The target is a DUF1573 domain-containing protein from Bacteroidota. Its binding site is a face of β-strands and adjoining loops, offering serine and threonine hydroxyls, several basic side chains and a patch of nonpolar ones.

Target sequence: MIIKKQVKTSCMRVLFITVLLATGLCSCNSEPSVLEIKGSDDSGSPEIKFTQLVHDFGKIEEGEKVACVFIFKNSGNKDLLISSATTSCGCTVPEFDDKPIPPGGDGKVEVVFDSVYRHGAQNKTITIMSNASKPMVILRIKAEVITKN

The starting design is a helical minibinder of 94 residues: GLAEIGREYAERFVRRFDINDPRLDRIFERAIRELRRVERIRDPFEALREVDRIFRRMFRDIEEFAKEYPPRLQEAMEDFADEHYVEQMERLSQ

In silico complex, binder last:
């Protein structure tokens, strides 16, 4: 862990972050750290938990557009915000709710896969970035694209 | 650093597809330059978000570049991106 980041101002950064998450009372000039912290003053964070990380469309015919929904819950104690959903190609189009999701709230990522010009086994990734304590989640879709005789 | 990750991606791409095209070079050079700028970002979350944005843009630019190539080659370039993007993001999240 050590590594660098420690970093020149690590002591001041750690103090600032801890104050913001823990109590908000450590620094007289800090912003109101008692924002919308749900429940207690613990140093919690948003957490994102998907019900599944992989969706398999099975066999589909070339030219079909197929869609699925990845459902997630904010299992943390602060508002969760999805900042991006990224794929490596335009054949896979994610959509997500860009509003904050309160603790215990649900959200979804809708994914459309376009199989035009695709053949055989397909395995596509969607990278979800958020303000959760684990900021990156990788979702996958799978399909076997077949040609109609 | 981050710029080296981008350079490695570019080198592997060029070796895999053996394409010598200035447009592709410009796409990679832009991404590498932007990744070098991200190295100055101190907030780890902001830095990771910027890396993600830079790769997303690079993938879109490569997709547009690849439109003049046969569909099978386009698909191979996209598969290459899927294979190596996850690898790079995992390295960065550690």
């Amino acid at each position: 862990m050590i590594i660098k980041k420690q970093v020149k101002t690590s002591c001041m950064r750690v103090l600032f972050i801890t104050v913001l998450l823990a109590t908000g009372l450590c620094s007289c000039n800090s912003e109101p750290s008692v924002l919308e912290i749900k429940g207690s003053d613990d140093s919690g964070s948003p957490e994102i938990k998907f019900t599944q990380l992989v969706h398999d469309f099975g066999k589909i015919e070339e030219g079909e557009k197929v869609a699925c929904v990845f459902i997630f819950k904010n299992s943390g104690n602060k508002d969760l915000l999805i900042s991006s959903a990224t794929t490596s190609c335009g054949c896979t189009v994610p959509e997500f709710d860009d509003k904050p999701i309160p603790p215990g709230g649900d959200g979804k990522v809708e994914v459309v896969f376009d199989s035009v010009y695709r053949h055989g086994a397909q395995n596509k990734t969607i990278t979800i970035m958020s303000n959760a304590s684990k900021p990156m989640v990788i979702l996958r879709i799978k399909a076997e694209v077949i040609t109609k005789n | 650093g981050l710029a080296e990750i981008g350079r490695e991606y570019a080198e592997r791409f060029v070796r895999r597809f053996d394409i010598n095209d200035p447009r592709l070079d410009r796409i990679f050079e832009r991404a590498i330059r932007e990744l070098r700028r991200v190295e100055r970002i101190r907030d780890p979350f902001e830095a990771l978000r910027e890396v993600d944005r830079i790769f997303r843009r690079m993938f879109r630019d490569i997709e547009e570049f690849a439109k003049e190539y046969p569909p099978r080659l386009q698909e191979a370039m996209e598969d290459f991106a899927d294979e190596h993007y996850v690898e790079q993001m995992e390295r960065l999240s550690q």

The structures and outcomes described here are all computed, and no affinity has been measured.

The binder meets the target with helices 3 and 4. Along helix 3, Phe45, Asp52, Arg56 and Phe59 rest on the target's Pro135, Met129, Thr86 and Ser88, respectively. On helix 4, Glu78, Asp79 and Asp82 form salt bridges with target Arg118 or Lys124, while Val86 and Met89 cover target Ile138 and Met136. Each trial is compared with the parent sequence, meaning the best design up to that point.

The first trial, D52N, leaves predicted affinity essentially unchanged. Like the aspartate, the binder's Asn52 lies against target Met129, and it adds hydrogen bonds to target Ser84 and Thr86. These bring no evident benefit, perhaps because exposed hydroxyls are already well satisfied by water. Asp52 stays.

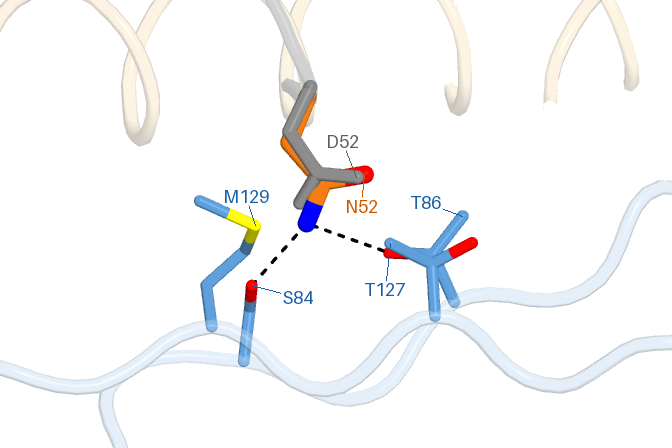
D52N, with the old side chain in gray, the new one in orange, and target residues Ser84, Thr86, Thr127 and Met129 in blue. These views use one predicted model apiece and draw its polar contacts as dashes; the discussion ignores those that don't recur across predictions.

With E78Y, predicted affinity is lower. Glu78 on helix 4 touches target Cys89 and pairs with Arg118, whereas tyrosine is uncharged and much bulkier. The variant cannot be placed reliably on the target, so its contacts are unknown. It is set aside.

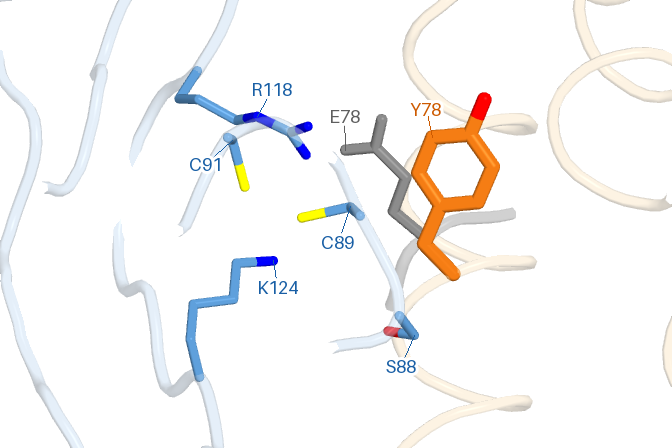
E78Y beside target Ser88, Cys89, Cys91, Arg118 and Lys124.

Reversing the same charge with E78K also has a negative predicted effect, and Glu78 is retained. Again the binding geometry is uncertain, but a lysine near the target's Arg118 and Lys124 would plausibly be repelled.

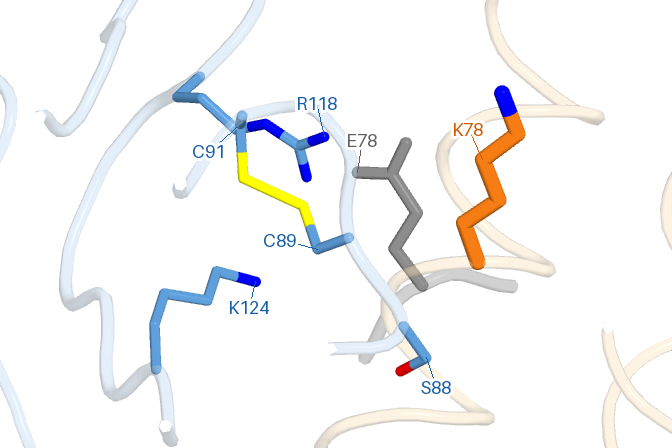
E78K with target Ser88, Cys89, Cys91, Arg118 and Lys124.

F59L, on helix 3, makes no appreciable difference to predicted affinity. Leucine sits on target Ser88 as phenylalanine did. The binder shifts, gaining a hydrogen bond from its Tyr85 to target Thr127 and losing one from its Glu75 to target Gln122, among other contacts. The parent sequence is unchanged.

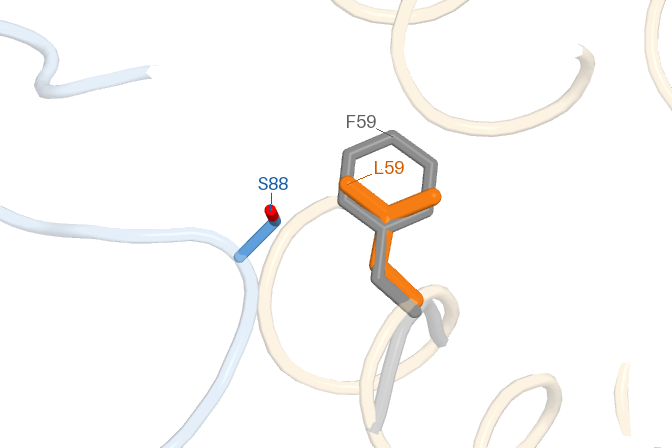
F59L at target Ser88, with the old binder superimposed on the new pose.

The Y85L variant is expected to be a weaker binder and is not kept. Tyr85 on helix 4 only grazes target Thr127, and the leucine variant has no well-defined placement. Those sparse contacts do not explain the loss, though leucine lacks both the ring and the hydroxyl that could engage the threonine.

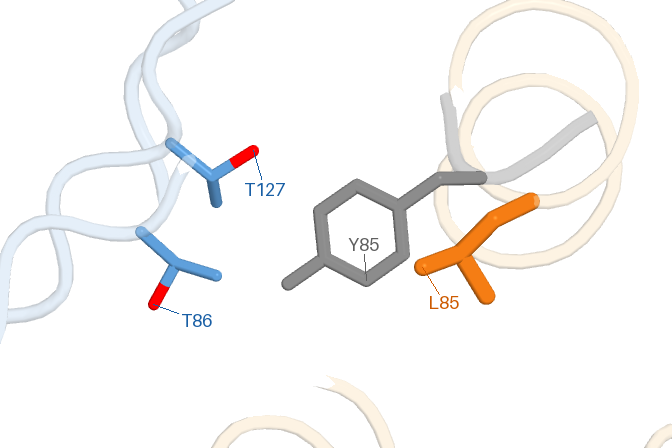
Y85L near target Thr86 and Thr127, with the variant superimposed on the earlier design's pose.

For E78V the predicted effect is neutral, so glutamate stays. Valine keeps the contact with target Cys89 and gives up the salt bridge to Arg118 as the binder shifts. That bridge therefore seems dispensable here, and the trouble with tyrosine and lysine more likely lies in bulk or positive charge.

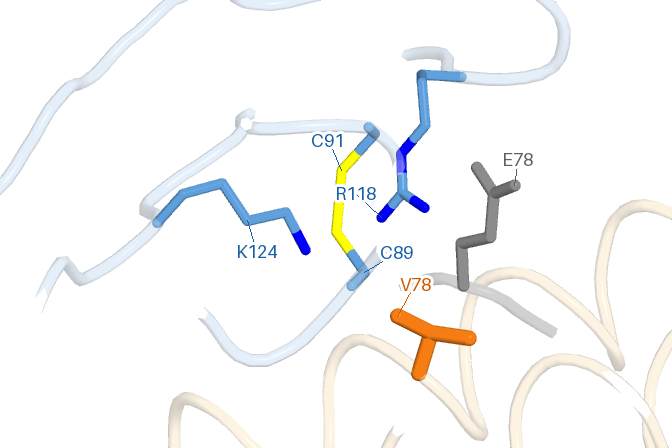
E78V among target Cys89, Cys91, Arg118 and Lys124.

R56I and E90R together give higher predicted affinity. On helix 3, Ile56 takes over the contact with target Thr86, offering a compact nonpolar surface that may suit the threonine's methyl group. On helix 4, Arg90 lies against target Met136, which the glutamate scarcely reached. The binder repositions, and its Glu78 gains a salt bridge to target Lys124. Neither substitution can be credited alone, and both enter the parent sequence.

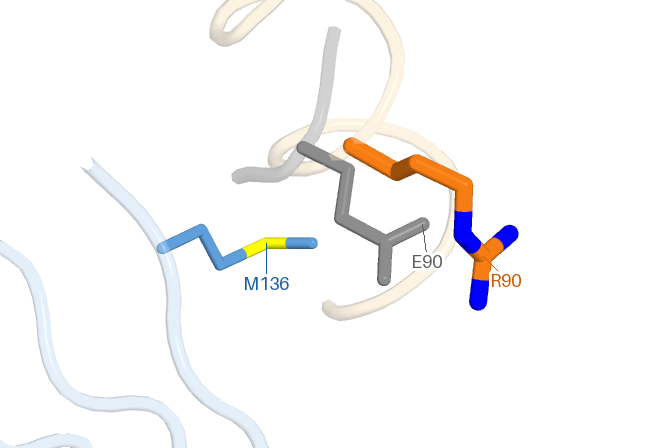
E90R at target Met136, with the old binder superimposed on the new pose.

F59L is tried on this new parent sequence, and predicted affinity is much higher. Leu59 again rests on target Ser88, but the binder shifts so that its Arg60 trades a hydrogen bond with the Ser88 backbone for bonds to the backbone and side chain of target Thr87. Its Phe45 also regains contact with target Pro135. The smaller side chain may let helix 3 seat better, an advantage that evidently depends on the preceding substitutions. Leu59 is carried forward.

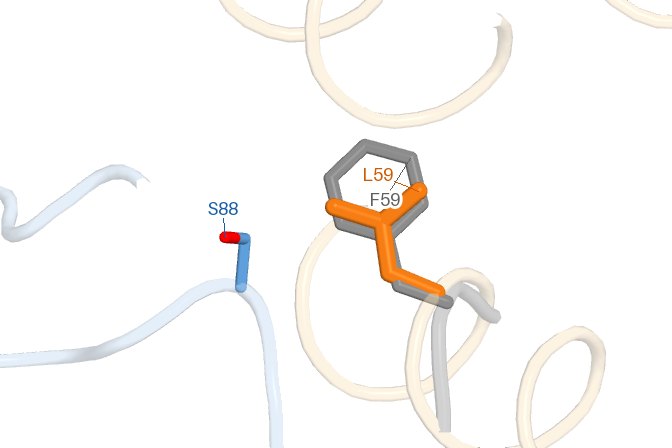
F59L against target Ser88, with the old binder overlaid on the new pose.

Combining L48F and Y85H has a strongly negative predicted effect. Phe48 keeps the leucine's contact with target Met129 and extends to Ser83, while His85 touches target Thr86 and lacks the tyrosine's hydrogen bond to Thr127. The binder moves, parting its Ile56 from Thr86 and its Arg60 from the Thr87 backbone. Added bulk at 48 or shorter reach at 85 could be responsible, and both are dropped.

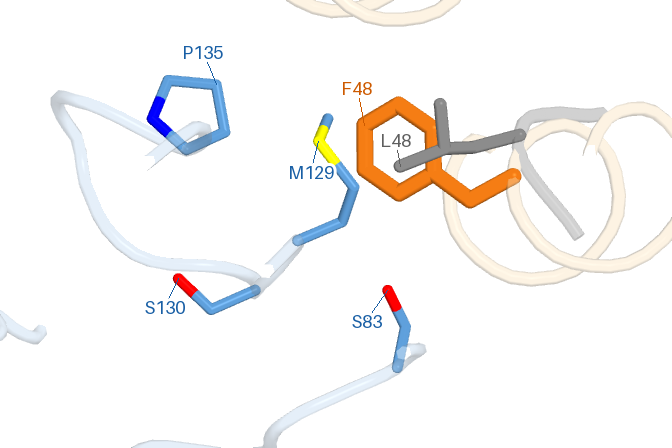
L48F with target Ser83, Met129, Ser130 and Pro135, the old binder superimposed on the new pose.

With F17L, the design is expected to be a much weaker binder. Position 17 lies on helix 1, where neither residue makes lasting contact with the target. Yet the binder shifts, its Arg60 leaves target Cys89 and Gly90, and its Glu83 loses a salt bridge to target Arg140. The ring may support the binder's own helical packing. Phe17 stays.

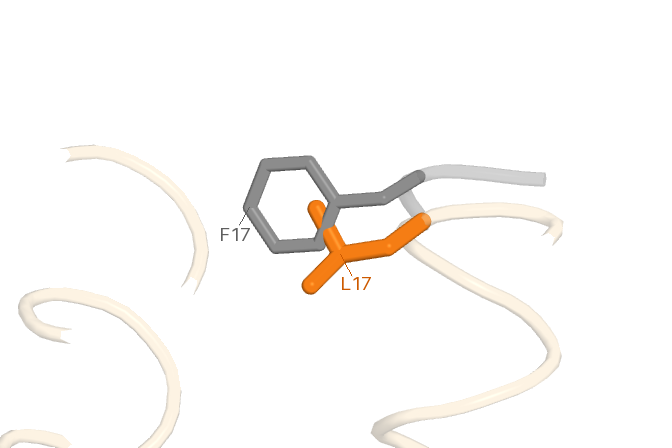
F17L, with no target residue close enough to be drawn.

The predicted effect of H84E is positive, and it joins the parent sequence. Neither side chain at this helix 4 position engages the target consistently, and the contacts offer no explanation. A general attraction between the added negative charge and the basic site is one possibility.

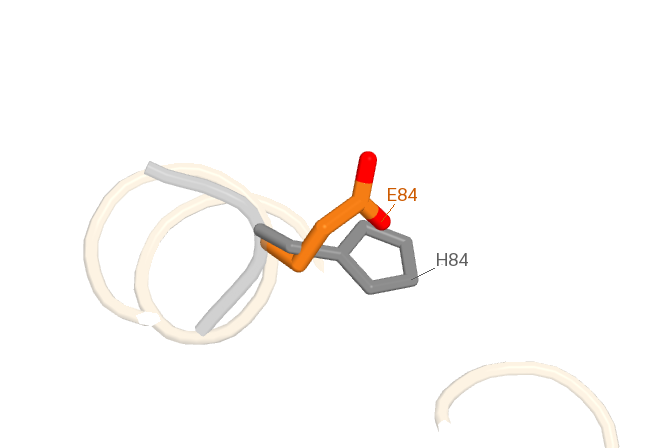
H84E, with no target residue within drawing range.

Predicted affinity is lower with D82E. Like Asp82, the glutamate hydrogen-bonds to target Ser88 and to the side chain and backbone of Thr125, and it adds packing on Thr125. However, the binder's Glu78 loses its bridge to target Lys124, and its Arg60 leaves target Gly90. The extra methylene may disturb a closely spaced polar network. Aspartate is kept.

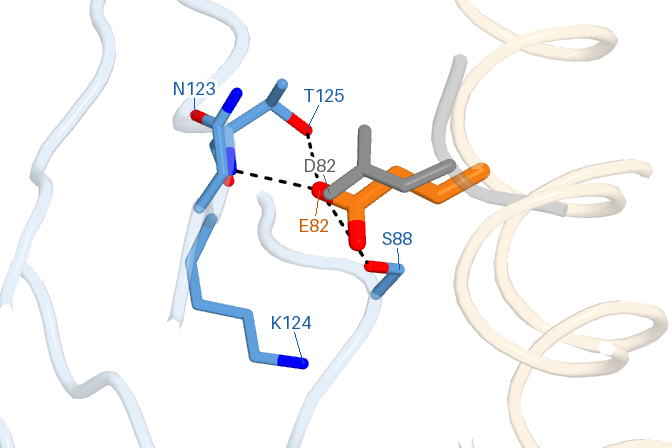
D82E among target Ser88, Asn123, Lys124 and Thr125.

Q88I also yields a design expected to be a weaker binder, and is discarded. This helix 4 position has no persistent target contact before or after, so the interface gives no clear reason. A β-branched residue may simply suit the helix less well than glutamine.

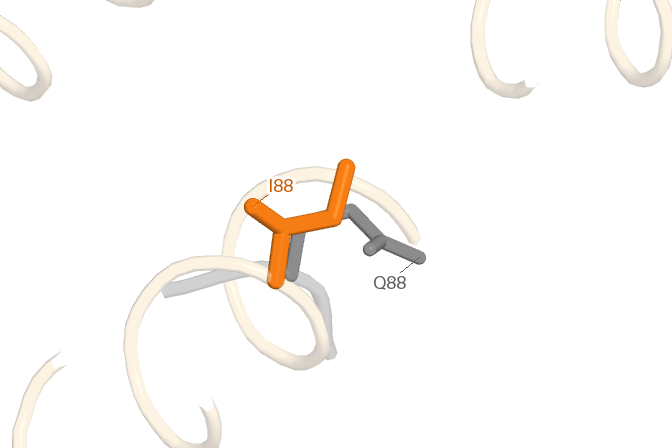
Q88I, with no target residue near enough to show.

Predicted affinity holds about level with F45I. On helix 3, Phe45 spans target Met129, Ser130 and Pro135, while isoleucine touches only the proline. The ring's wider coverage apparently adds little, although the parent sequence keeps it.

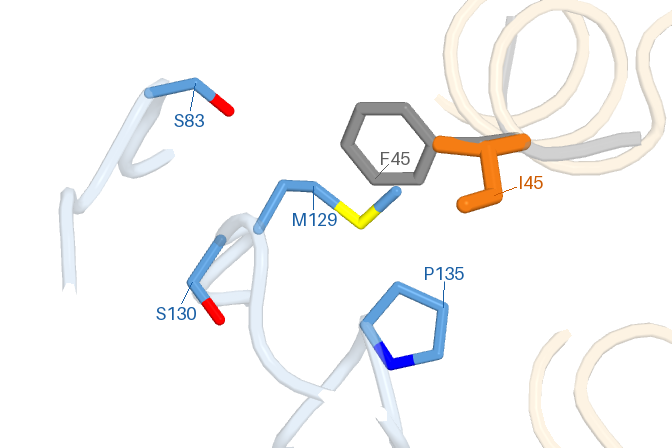
F45I beside target Ser83, Met129, Ser130 and Pro135.

The variant carrying R60H and E75N is expected to be a stronger binder. His60 preserves the arginine's hydrogen bond to the target's Thr87 backbone and its packing on Cys89, but not its contacts with the Thr87 side chain or Gly90. Asn75 keeps the glutamate's bond to the backbone of target His119 and adds one to Gln122. Less positive charge near a basic site, or an amide that both donates and accepts hydrogen bonds, could account for the gain. Both substitutions are adopted.

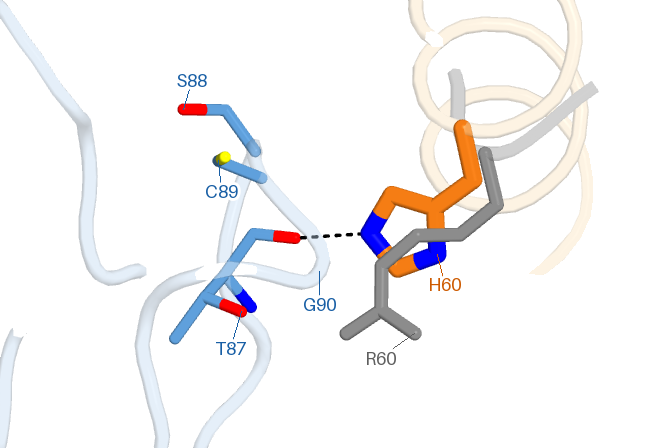
R60H along target Thr87, Ser88, Cys89 and Gly90.

For L59Y with E63A, predicted affinity is far lower. Tyr59 extends beyond target Ser88 to touch Cys89 and hydrogen-bond to Lys124. Ala63, however, forfeits everything the helix 3 glutamate provided: packing on target Cys89, a hydrogen bond to the Gly90 backbone and a salt bridge to Arg118. The binder shifts, and its Ile56 and His60 lose packing. Either the larger ring or the missing carboxylate may be at fault, and neither change is kept.

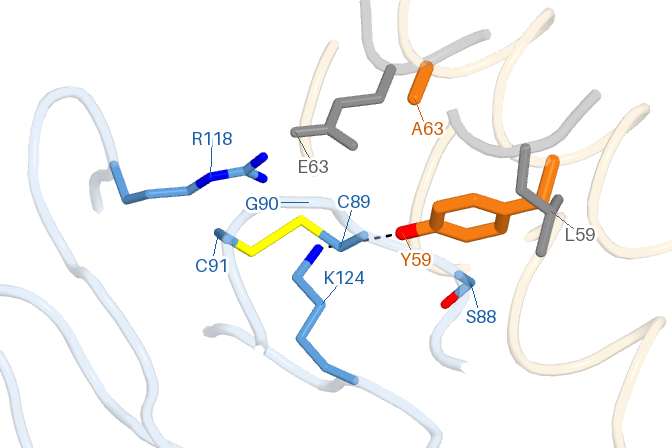
L59Y and E63A with target Ser88, Cys89, Gly90, Cys91, Arg118 and Lys124.

E83Q has no clear predicted effect. Replacing this helix 4 carboxylate with an amide removes the salt bridge to target Arg140, which suggests that the pairing contributes little. Glu83 remains.

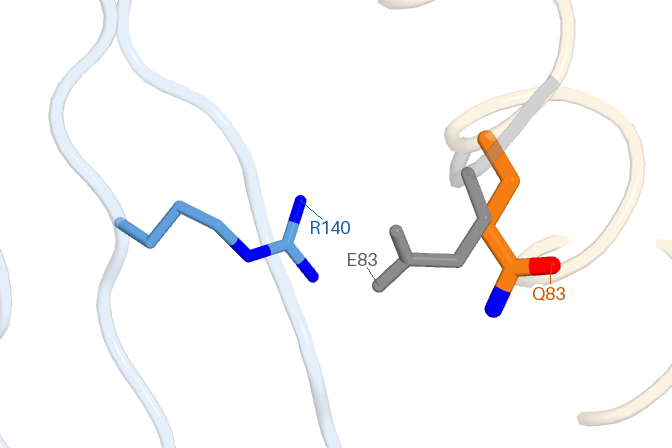
E83Q near target Arg140.

Pairing L59F with E63Q has a large negative predicted effect, and the parent sequence stands. No reliable complex emerges, so the new contacts cannot be read. The pair returns a ring to the position facing target Ser88 and removes the charge that met target Arg118, but their separate contributions are unresolved.

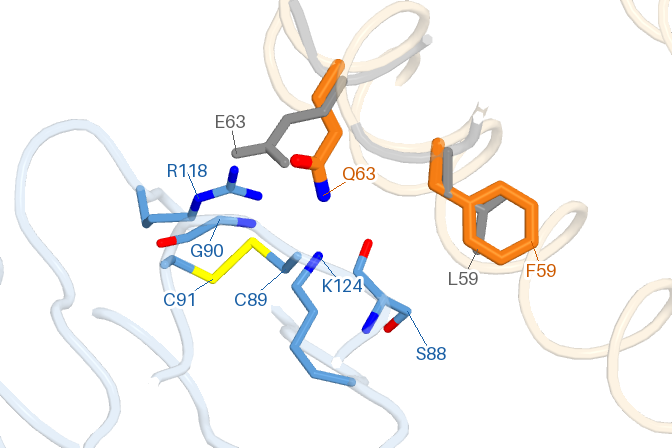
L59F and E63Q near target Ser88, Cys89, Gly90, Cys91, Arg118 and Lys124, with the variant superimposed on the earlier design's pose.

The best design overall carries R56I, F59L, R60H, E75N, H84E and E90R. Its interface is modelled with confidence, and its predicted affinity is much higher than that of the starting design.

Final sequence: GLAEIGREYAERFVRRFDINDPRLDRIFERAIRELRRVERIRDPFEALREVDRIFIRMLHDIEEFAKEYPPRLQNAMEDFADEEYVEQMRRLSQ

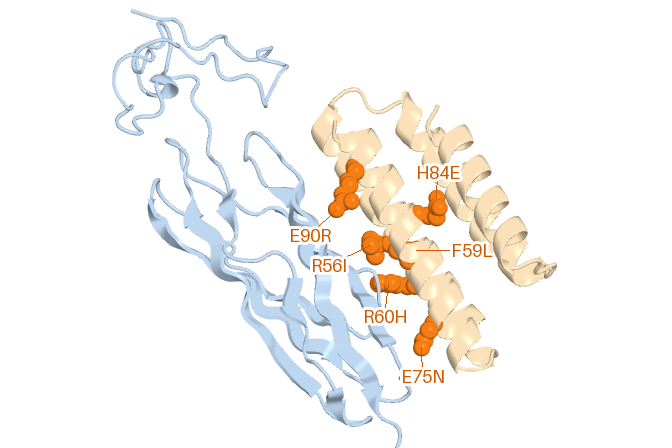
The final complex, with the target in pale blue, the binder in pale orange and side chains that differ from the start as orange spheres.

Against this target, the predictions favor compact nonpolar side chains on helix 3: leucine at 59 over target Ser88, once Ile56 and Arg90 are present, with Ile56 on target Thr86. Around the target's loops they favor polar partners, namely His60 and Asn75, which were tested only together, and Glu63 facing the Gly90 backbone and Arg118. Position 82 prefers the short aspartate between target Ser88 and Thr125, and position 85 a tyrosine that reaches Thr127. The binder's Leu48, Val86 and Met89 cover the target's nonpolar patch, while positions 45, 52 and 83 tolerate conservative changes.

The predictions disfavor tyrosine or lysine at 78, a longer acid at 82, and an aromatic residue at 59 combined with loss of the charge at 63. Away from direct contact, they favor Phe17, Glu84 and Gln88, so residues that do not touch the target also need to be chosen with care.